Interviewer: The target is an N-acetyltransferase from Bacteroidaceae: MNPKVLKSNNNYPFKNFSGTVWYVAMGDGDISGFMPLKRNNTGFHIDNYYISDDDPSVIDSLLDSLTEAMNNGKFSLTALVHKRHVRDFRRNHFNTTIELSEYDMMQYAPVGYE

The starting binder is an antibody Fv: VH: QVQLVQSGAEVKKPGASVKVSCKASGYTFTDYYIHWVRQAPGQGLEWMGYIDPENGTTKYAQNFQDRVTMTRDTSISTAYMELSRLRSDDTAVYYCARSIDIEYGDDIFAYWGQGTTVTVSS VL: DIVMSQSPSSLSASVGDRVTITCKSSQSLYEENLGINFLAWYQQKPGKSPKLLIYWGSTLQSGVPDRFSGSGSGTDFTLTISSLQPEDFATYYCQQLQVPLTFGQGTKLEIK

Modelled complex:
Amino acid sequence: MNPKVLKSNNNYPFKNFSGTVWYVAMGDGDISGFMPLKRNNTGFHIDNYYISDDDPSVIDSLLDSLTEAMNNGKFSLTALVHKRHVRDFRRNHFNTTIELSEYDMMQYAPVGYE
Amino acid sequence: QVQLVQSGAEVKKPGASVKVSCKASGYTFTDYYIHWVRQAPGQGLEWMGYIDPENGTTKYAQNFQDRVTMTRDTSISTAYMELSRLRSDDTAVYYCARSIDIEYGDDIFAYWGQGTTVTVSS
Amino acid sequence: DIVMSQSPSSLSASVGDRVTITCKSSQSLYEENLGINFLAWYQQKPGKSPKLLIYWGSTLQSGVPDRFSGSGSGTDFTLTISSLQPEDFATYYCQQLQVPLTFGQGTKLEIK
Repeated sequence: MNPKVLKSNNNYPFKNFSGTVWYVAMGDGDISGFMPLKRNNTGFHIDNYYISDDDPSVIDSLLDSLTEAMNNGKFSLTALVHKRHVRDFRRNHFNTTIELSEYDMMQYAPVGYE
Repeated sequence: QVQLVQSGAEVKKPGASVKVSCKASGYTFTDYYIHWVRQAPGQGLEWMGYIDPENGTTKYAQNFQDRVTMTRDTSISTAYMELSRLRSDDTAVYYCARSIDIEYGDDIFAYWGQGTTVTVSS
Repeated sequence: DIVMSQSPSSLSASVGDRVTITCKSSQSLYEENLGINFLAWYQQKPGKSPKLLIYWGSTLQSGVPDRFSGSGSGTDFTLTISSLQPEDFATYYCQQLQVPLTFGQGTKLEIK
């Protein structure tokens, strides 16, 4: 499913007809990254994400929006994270739950008192 | 055809080092991790670690962390495993292995070298 | 480290028999978000390198005869040979697929 590009420099969630929500980062009219969310039993899961040039600011921007949404809905968020991005996800308060060779499975727990 | 061809048998004394090579062919060498697995005589399989040939990043099993070095030379599509401070219980067949070509399959060993026998005796 | 325990350690069977080999892990190998069990099975004949049979618990590797099958989930896994052939004489290993990688101790299958 290709998300529809809405606006540069803002991260907007999309919904498609299957109920998948996409967070998309824009730079100068181009997609600079995206993270599709899949529903699971405790919240949401990310895999098959894309970050142009492995830019940590794009990761931070997307995860800022995603973790805010998870806090608001009190959902946990799991992600299958490529090793080169593990430090960036950890900076955004994800923790490794399973280590693989090329990926870590990581989890974000929402802030519970909000 | 994916092929992994390893260097020949080695006889070493305790305290020495051994460096085993694994030459890959039939695929793009930098696209797949190379793992090293050993098997002592009459025993099971023991994972030693891996290398990502694209950038040289390694992960070693804890038991080998301070004695093993894995390297590669991308110009000749060859991975190396060097084990130092050899002991008699390092006597084993040493294998290189390549992962399957499937998403998330980096740790599934579809292709194996023929094995290199390393004998450590005084 | 995840400990893998195989049983039996060895067995004897006749051509045509149905054979089962079990593998237990010290923790669950099932990842619900991917729908994958992180478990593979290998066959090794004397003097030869291991050969991949099954991955993700139940997926048959290309070129492996369909008399081999894998089943189970979580901590308990089974390799089944539905009709044993003479060429199936070998030692069989399970492997868990999370770093650090670990193998079961092996099951030696002897054919009468």

Where do they meet?

Designer: Both antibody chains gather around the target's Ile98 to Glu102, a strand running into a loop, with further contacts around Leu80, Met105 and Asn40. Antibody residues carry HC or LC, for heavy or light chain, and unlabelled residues are the target's. Numbering is sequential along each chain. Every structure and binding outcome here is computed, and none is measured.

Interviewer: Start with LC p.Glu31Val/p.Phe38Met/p.Leu97Tyr: gain, loss, or wash?

Designer: A large predicted loss. Originally LC Glu31 rests on Met105, LC Phe38 lies against Leu100, and LC Leu97 grazes that same leucine. The variant cannot be placed reliably, and no single mutation can be blamed. The starting design remains the incumbent, the best so far, on which the next variant is built.

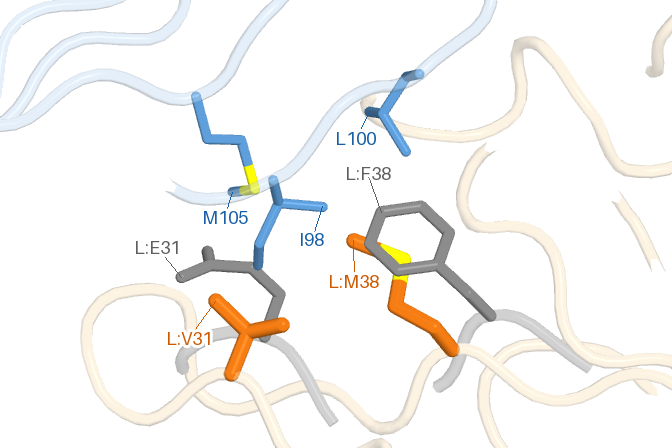
LC p.Glu31Val/p.Phe38Met, with old side chains in gray, new ones in orange, and target Ile98, Leu100 and Met105 in blue. These views use one predicted model apiece and draw its polar contacts as dashes; the text goes by what most predictions agree on, which may be fewer bonds.

Interviewer: For LC p.Phe38Asn, which way does binding move?

Designer: Sharply downward, in the prediction, with no dependable pose. A small polar amide is probably a poor substitute for a ring that covers hydrophobic Leu100.

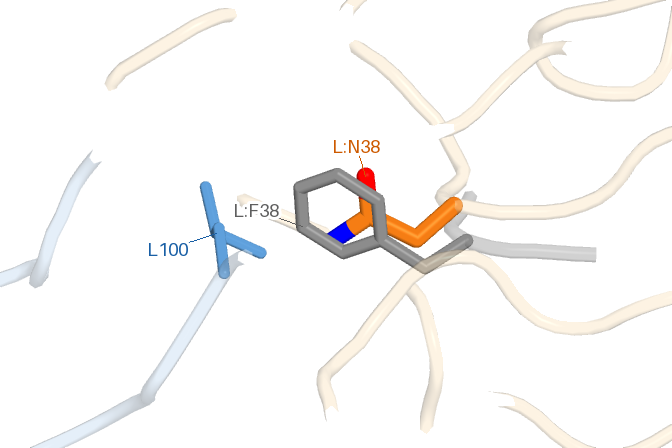
LC p.Phe38Asn beside target Leu100.

Interviewer: Will the target be bound less tightly after LC p.Val99Tyr?

Designer: Yes, less tightly, as modelled. LC Val99, in CDR-L3, makes a backbone-to-backbone hydrogen bond with Glu99 and nestles against Glu99, Leu100 and Ser101. Tyrosine may be too bulky for that close approach, though its placement is uncertain.

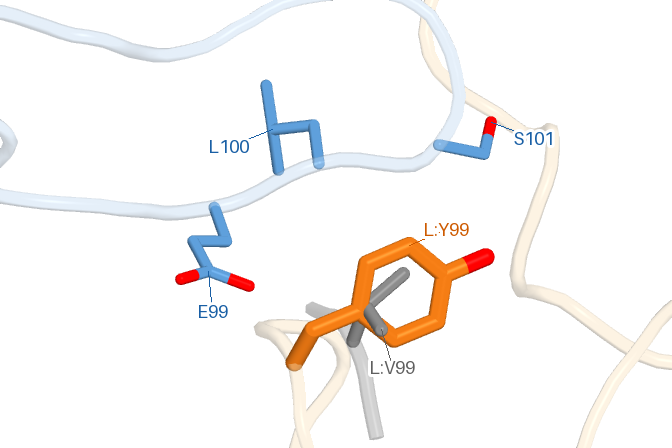
LC p.Val99Tyr with target Glu99, Leu100 and Ser101.

Interviewer: Claim: HC p.Asp106Arg binds better than the incumbent. Agree or disagree?

Designer: Agree, it is predicted to bind better and becomes the incumbent. The aspartate, in CDR-H3, puts a negative charge beside Glu102. Arginine turns that likely repulsion into a salt bridge, hydrogen-bonds to the Asn10 backbone and touches Tyr12. HC Asp101 also gains a hydrogen bond to Tyr12.

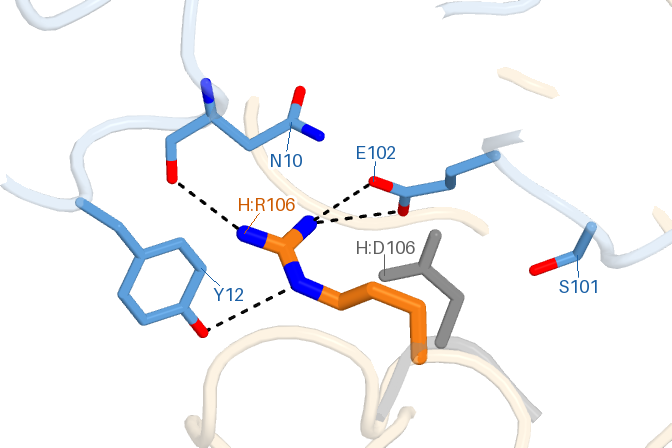
HC p.Asp106Arg near target Asn10, Tyr12 and Glu102, with the old binder overlaid on the new pose.

Interviewer: Quick check on HC p.Tyr32His/p.Tyr104His/p.Arg106Pro: gain, loss, or wash?

Designer: A computed gain, and all three carry forward. HC His104 hydrogen-bonds to Asp47, whose backbone the tyrosine engages, and still touches Leu80. HC Pro106 gives up the salt bridge and lies against Leu100, Glu102 and Tyr103, while HC His32 only brushes Glu102. Elsewhere HC Glu103 gains a hydrogen bond to Asn48, and HC Asp31 and HC Tyr50 lose polar contacts. A closer CDR-H3 fit may outweigh those losses, but the credit cannot be divided.

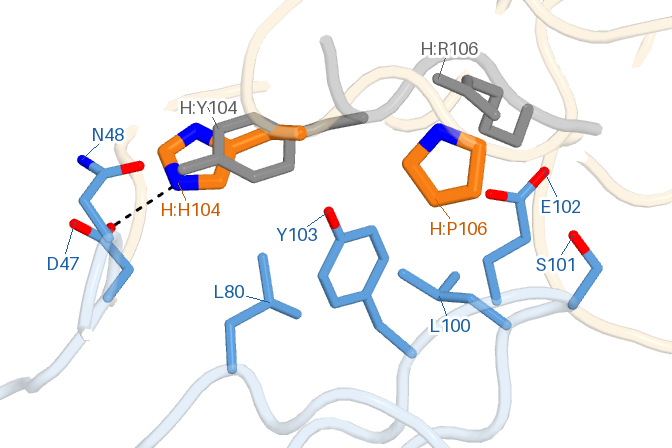
HC p.Tyr104His/p.Arg106Pro among target Asp47, Leu80, Leu100, Glu102 and Tyr103.

Interviewer: In which direction, if any, does HC p.Ser99Asn shift binding?

Designer: Downward: predicted binding deteriorates. The serine, at the base of CDR-H3, hardly reaches Glu102, whereas asparagine hydrogen-bonds to it. However, HC Glu103 loses its bond to Asn48, and HC Pro106 comes away from Glu102 and Tyr103. The new bond seems to cost the loop more than it returns.

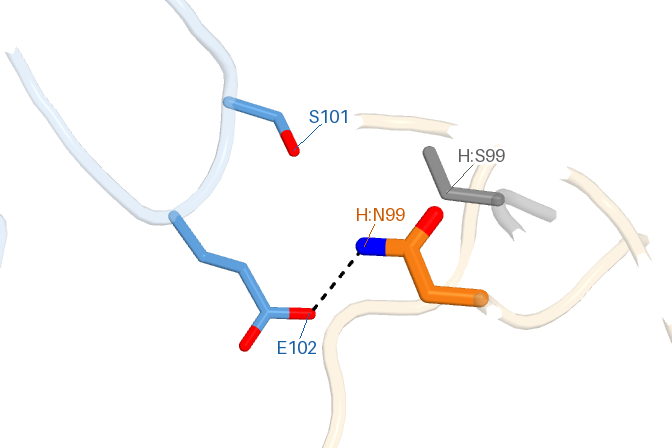
HC p.Ser99Asn beside target Ser101 and Glu102.

Interviewer: Is the target held less tightly after HC p.Tyr33Phe/p.Lys59Gly/p.His104Phe?

Designer: Yes, far less tightly, by prediction. HC Phe33 still covers Ser101 and Glu102, but without the backbone hydrogen bond to Glu102. Glycine removes the salt bridge from HC Lys59 to Glu99. HC Phe104 retains the histidine's packing but cannot replace its bond to Asp47. Any of these polar losses could matter.

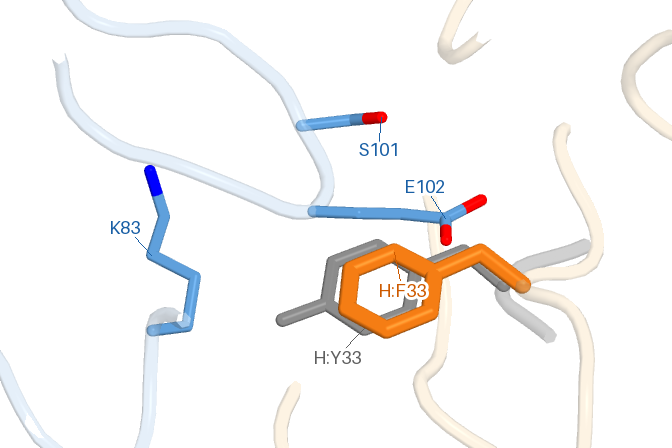
HC p.Tyr33Phe with target Lys83, Ser101 and Glu102.

Interviewer: Suppose I claim that HC p.Tyr50Gly with LC p.Asn33Phe/p.Leu34Phe beats the incumbent.

Designer: I disagree; expected binding is far worse. In the incumbent, HC Tyr50 leans on Ser101, LC Asn33 hydrogen-bonds to Asn40 and Thr42, and LC Leu34 meets His45 and Met105. Removing one ring and adding two to CDR-L1 might leave both a gap and crowding, but no credible pose emerges to show it.

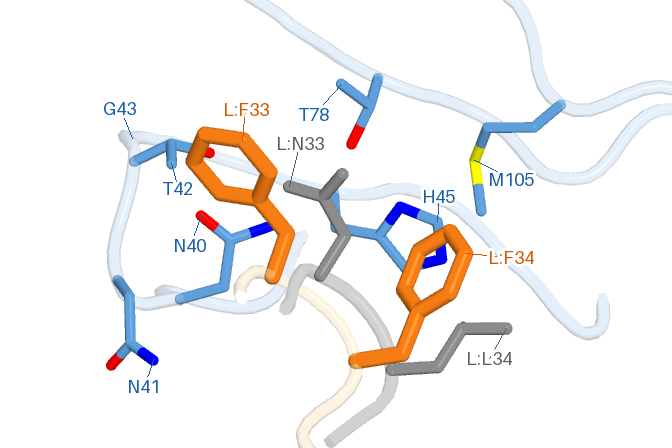
LC p.Asn33Phe/p.Leu34Phe laid onto the earlier pose, near target Asn40, Thr42, His45 and Met105.

Interviewer: HC p.Tyr33Asp/p.Ser99Arg with LC p.Tyr30Ile: gain, loss, or wash?

Designer: A modelled loss. HC Arg99 forms a salt bridge with Glu102, which serine only skims. HC Asp33 hydrogen-bonds to Ser101, but replaces an aromatic ring with a negative charge near Glu102, plausibly offsetting that bridge. HC His104 also slips off Leu80. LC position 30 makes no lasting contact either way.

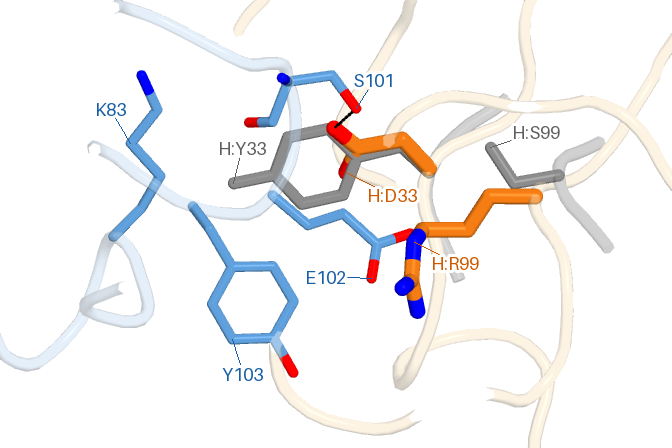
HC p.Tyr33Asp/p.Ser99Arg near target Lys83, Ser101, Glu102 and Tyr103.

Interviewer: Which way does binding go with HC p.His35Gln/p.Ser99Arg and LC p.Phe38Met?

Designer: Upward: predicted binding improves, making this the incumbent. HC Gln35 keeps the histidine's hydrogen bond to Ser101, HC Arg99 now lies against Glu102, and LC Met38 holds Ile98 while releasing Leu100. HC Tyr33 reaches Lys83, HC His104 meets Asn48, and HC Asp107 bonds to the Glu102 backbone, although HC Pro106 loses some packing. Two of these mutations also occur in losing variants, so their company evidently matters.

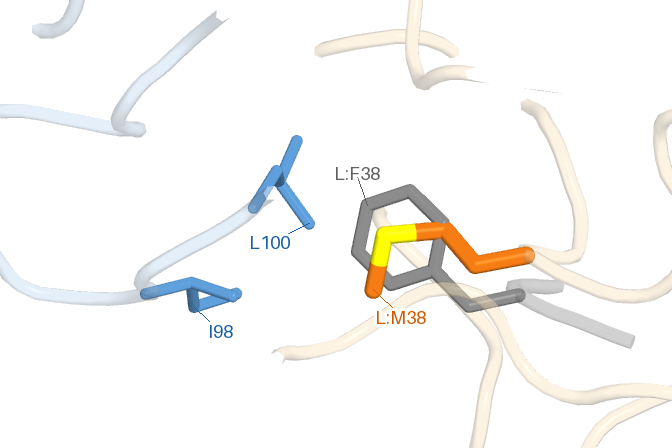
LC p.Phe38Met beside target Ile98 and Leu100.

Interviewer: Will binding be looser after HC p.Gln35His with LC p.Gly35Asp/p.Gln98Arg?

Designer: Yes, it is predicted to be looser. HC His35 still bonds to Ser101, LC Arg98 touches Ile98 as the glutamine does, and LC position 35 remains without a steady partner. Some contacts even appear elsewhere, so the contacts do not explain this result.

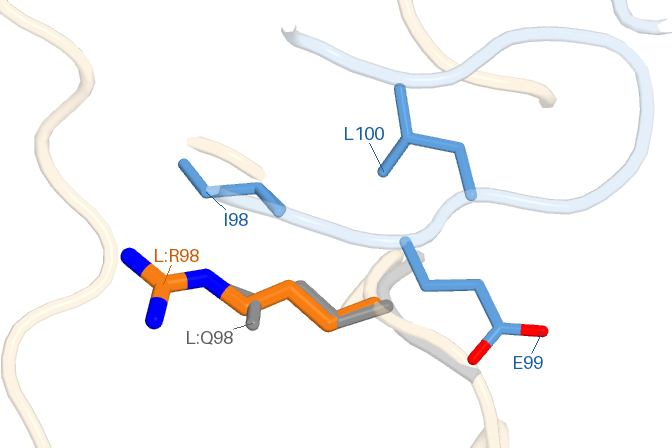
LC p.Gln98Arg with target Ile98, Glu99 and Leu100.

Interviewer: Claim: HC p.Glu103Pro/p.His104Phe/p.Pro106Asp improves on the incumbent. Do you agree?

Designer: No; computed binding is far worse. HC Pro103 loses the glutamate's backbone hydrogen bond to Tyr103. HC Phe104 stays against Asn48 and Leu80 but lacks the histidine's hydrogen bonds to them. HC Asp106 gains bonds to the target's backbone, yet puts a negative charge back beside Glu102. Lost bonds and repulsion may both contribute.

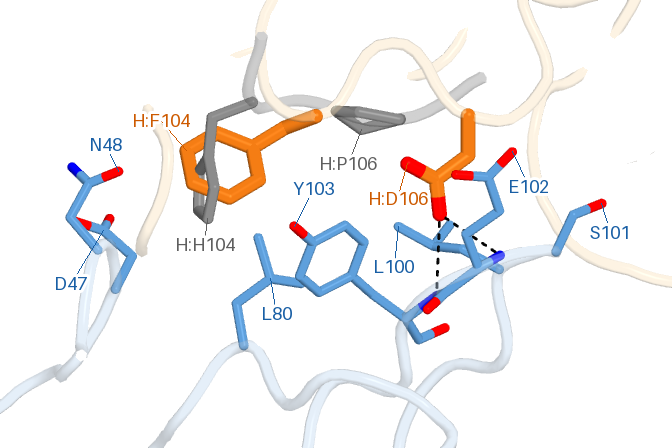
HC p.His104Phe/p.Pro106Asp near target Asn48, Leu80, Glu102 and Tyr103, with the old binder overlaid on the new pose.

Interviewer: Is LC p.Glu31Ile/p.Leu34His/p.Val99Lys a gain, a loss, or a wash?

Designer: A large loss in the prediction. LC Ile31 keeps Met105 and adds Ile98, while LC His34 trades Leu80 for Thr78 and Ala79. LC Lys99 loses the valine's packing and its backbone bond to Glu99. That is a reasonable suspect, given the earlier tyrosine result, but it is not isolated here.

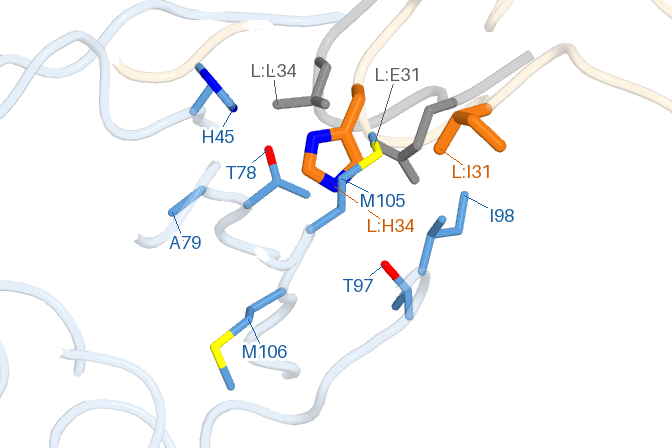
LC p.Glu31Ile/p.Leu34His near target Thr78, Ala79, Ile98 and Met105, with the old binder overlaid on the new pose.

Interviewer: For HC p.Tyr33Phe alone, what is the direction of any change?

Designer: There is essentially no predicted change, so the incumbent stays. Phenylalanine preserves the packing against Lys83, Ser101 and Glu102, along with the backbone hydrogen bond. The hydroxyl looks dispensable. That points to HC p.Lys59Gly or HC p.His104Phe in the earlier triple mutation, although the background differs.

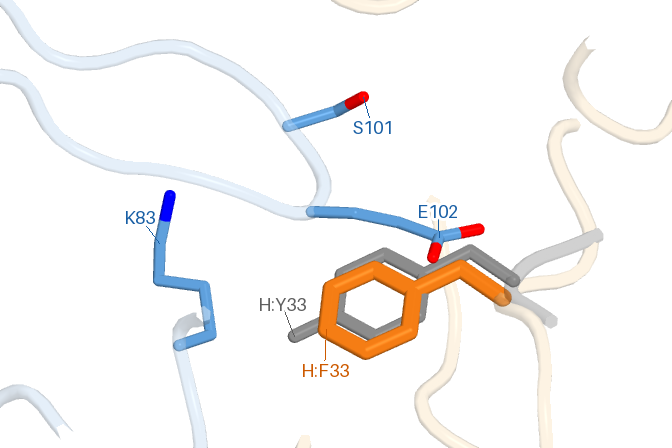
HC p.Tyr33Phe beside target Lys83, Ser101 and Glu102.

Interviewer: Will the target be bound less tightly after HC p.Tyr50Ile/p.Gly105Ile with LC p.Asn33Asp?

Designer: Yes, much less tightly, as modelled. In the incumbent, HC Tyr50 covers Ser101, HC Gly105 grazes Leu80 and Tyr103, and LC Asn33 hydrogen-bonds to Lys38 and Asn40. The variant removes a ring, adds bulk to CDR-H3 and introduces a charge. Without a trustworthy pose, their effects remain guesses.

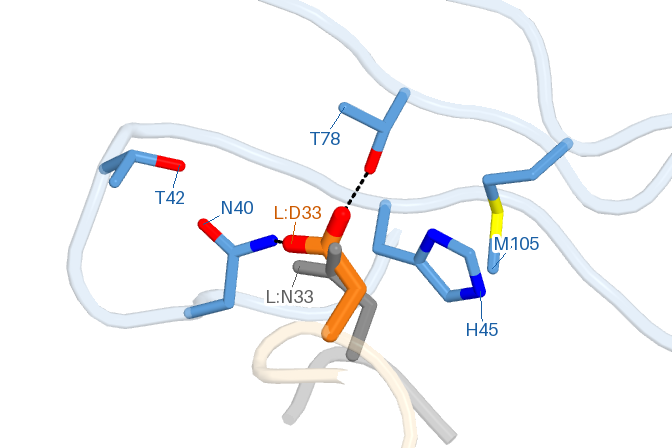
LC p.Asn33Asp among target Asn40, Thr42, His45 and Thr78.

Interviewer: Claim: HC p.Tyr50Asp is a better binder than the incumbent. Agree or disagree?

Designer: Disagree; it is predicted to bind far worse, and in a different pose. This CDR-H2 position loses its ring against Ser101 and brings a carboxylate close to Glu99. Lost packing and charge repulsion probably act together.

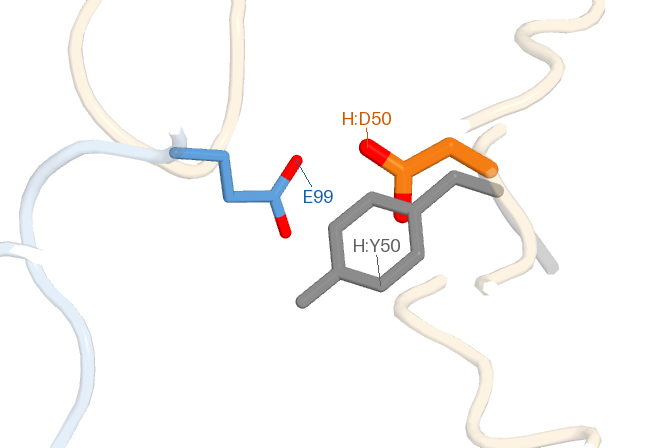
HC p.Tyr50Asp near target Glu99, with the old binder overlaid on the new pose.

Interviewer: Which design comes out best overall?

Designer: The one carrying HC p.Tyr32His/p.His35Gln/p.Ser99Arg/p.Tyr104His/p.Asp106Pro and LC p.Phe38Met: VH: QVQLVQSGAEVKKPGASVKVSCKASGYTFTDHYIQWVRQAPGQGLEWMGYIDPENGTTKYAQNFQDRVTMTRDTSISTAYMELSRLRSDDTAVYYCARRIDIEHGPDIFAYWGQGTTVTVSS VL: DIVMSQSPSSLSASVGDRVTITCKSSQSLYEENLGINMLAWYQQKPGKSPKLLIYWGSTLQSGVPDRFSGSGSGTDFTLTISSLQPEDFATYYCQQLQVPLTFGQGTKLEIK

It is predicted to bind far better than the start, with moderate confidence in its interface.

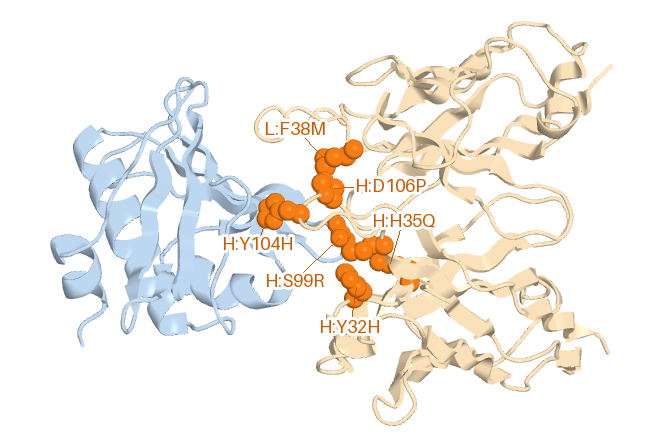
The whole final complex, with the target pale blue, the binder pale orange and side chains that differ from the start as orange spheres.

Interviewer: What does this target want from a binder?

Designer: The predictions favor a close grip on Ile98 through Tyr103. Around Ser101, that means tyrosine at HC 50, tyrosine or phenylalanine at HC 33, and a hydrogen-bonding side chain at HC 35. In the best design, HC Lys59 and HC Arg99 face the acidic Glu99 and Glu102. Compact LC Val99 pairs with the target's backbone, and a hydrophobic LC 38 covers Ile98 or Leu100.

In CDR-H3, they favor arginine over aspartate at HC 106, and then proline there with a hydrogen-bonding histidine at HC 104, though that pair's support comes only from combined mutations. LC Asn33 supplies polar contacts near Asn40, and LC Leu34 hydrophobic ones at Leu80 and Met105.

They disfavor aspartate at HC 50, HC 106 and possibly HC 33, all near target glutamates, although HC Asp107 persists beside Glu102. They also argue against a small polar residue at LC 38, large side chains at LC 99 and, less certainly, phenylalanine at HC 104. An added hydrogen bond or salt bridge needs weighing against the contacts lost around it.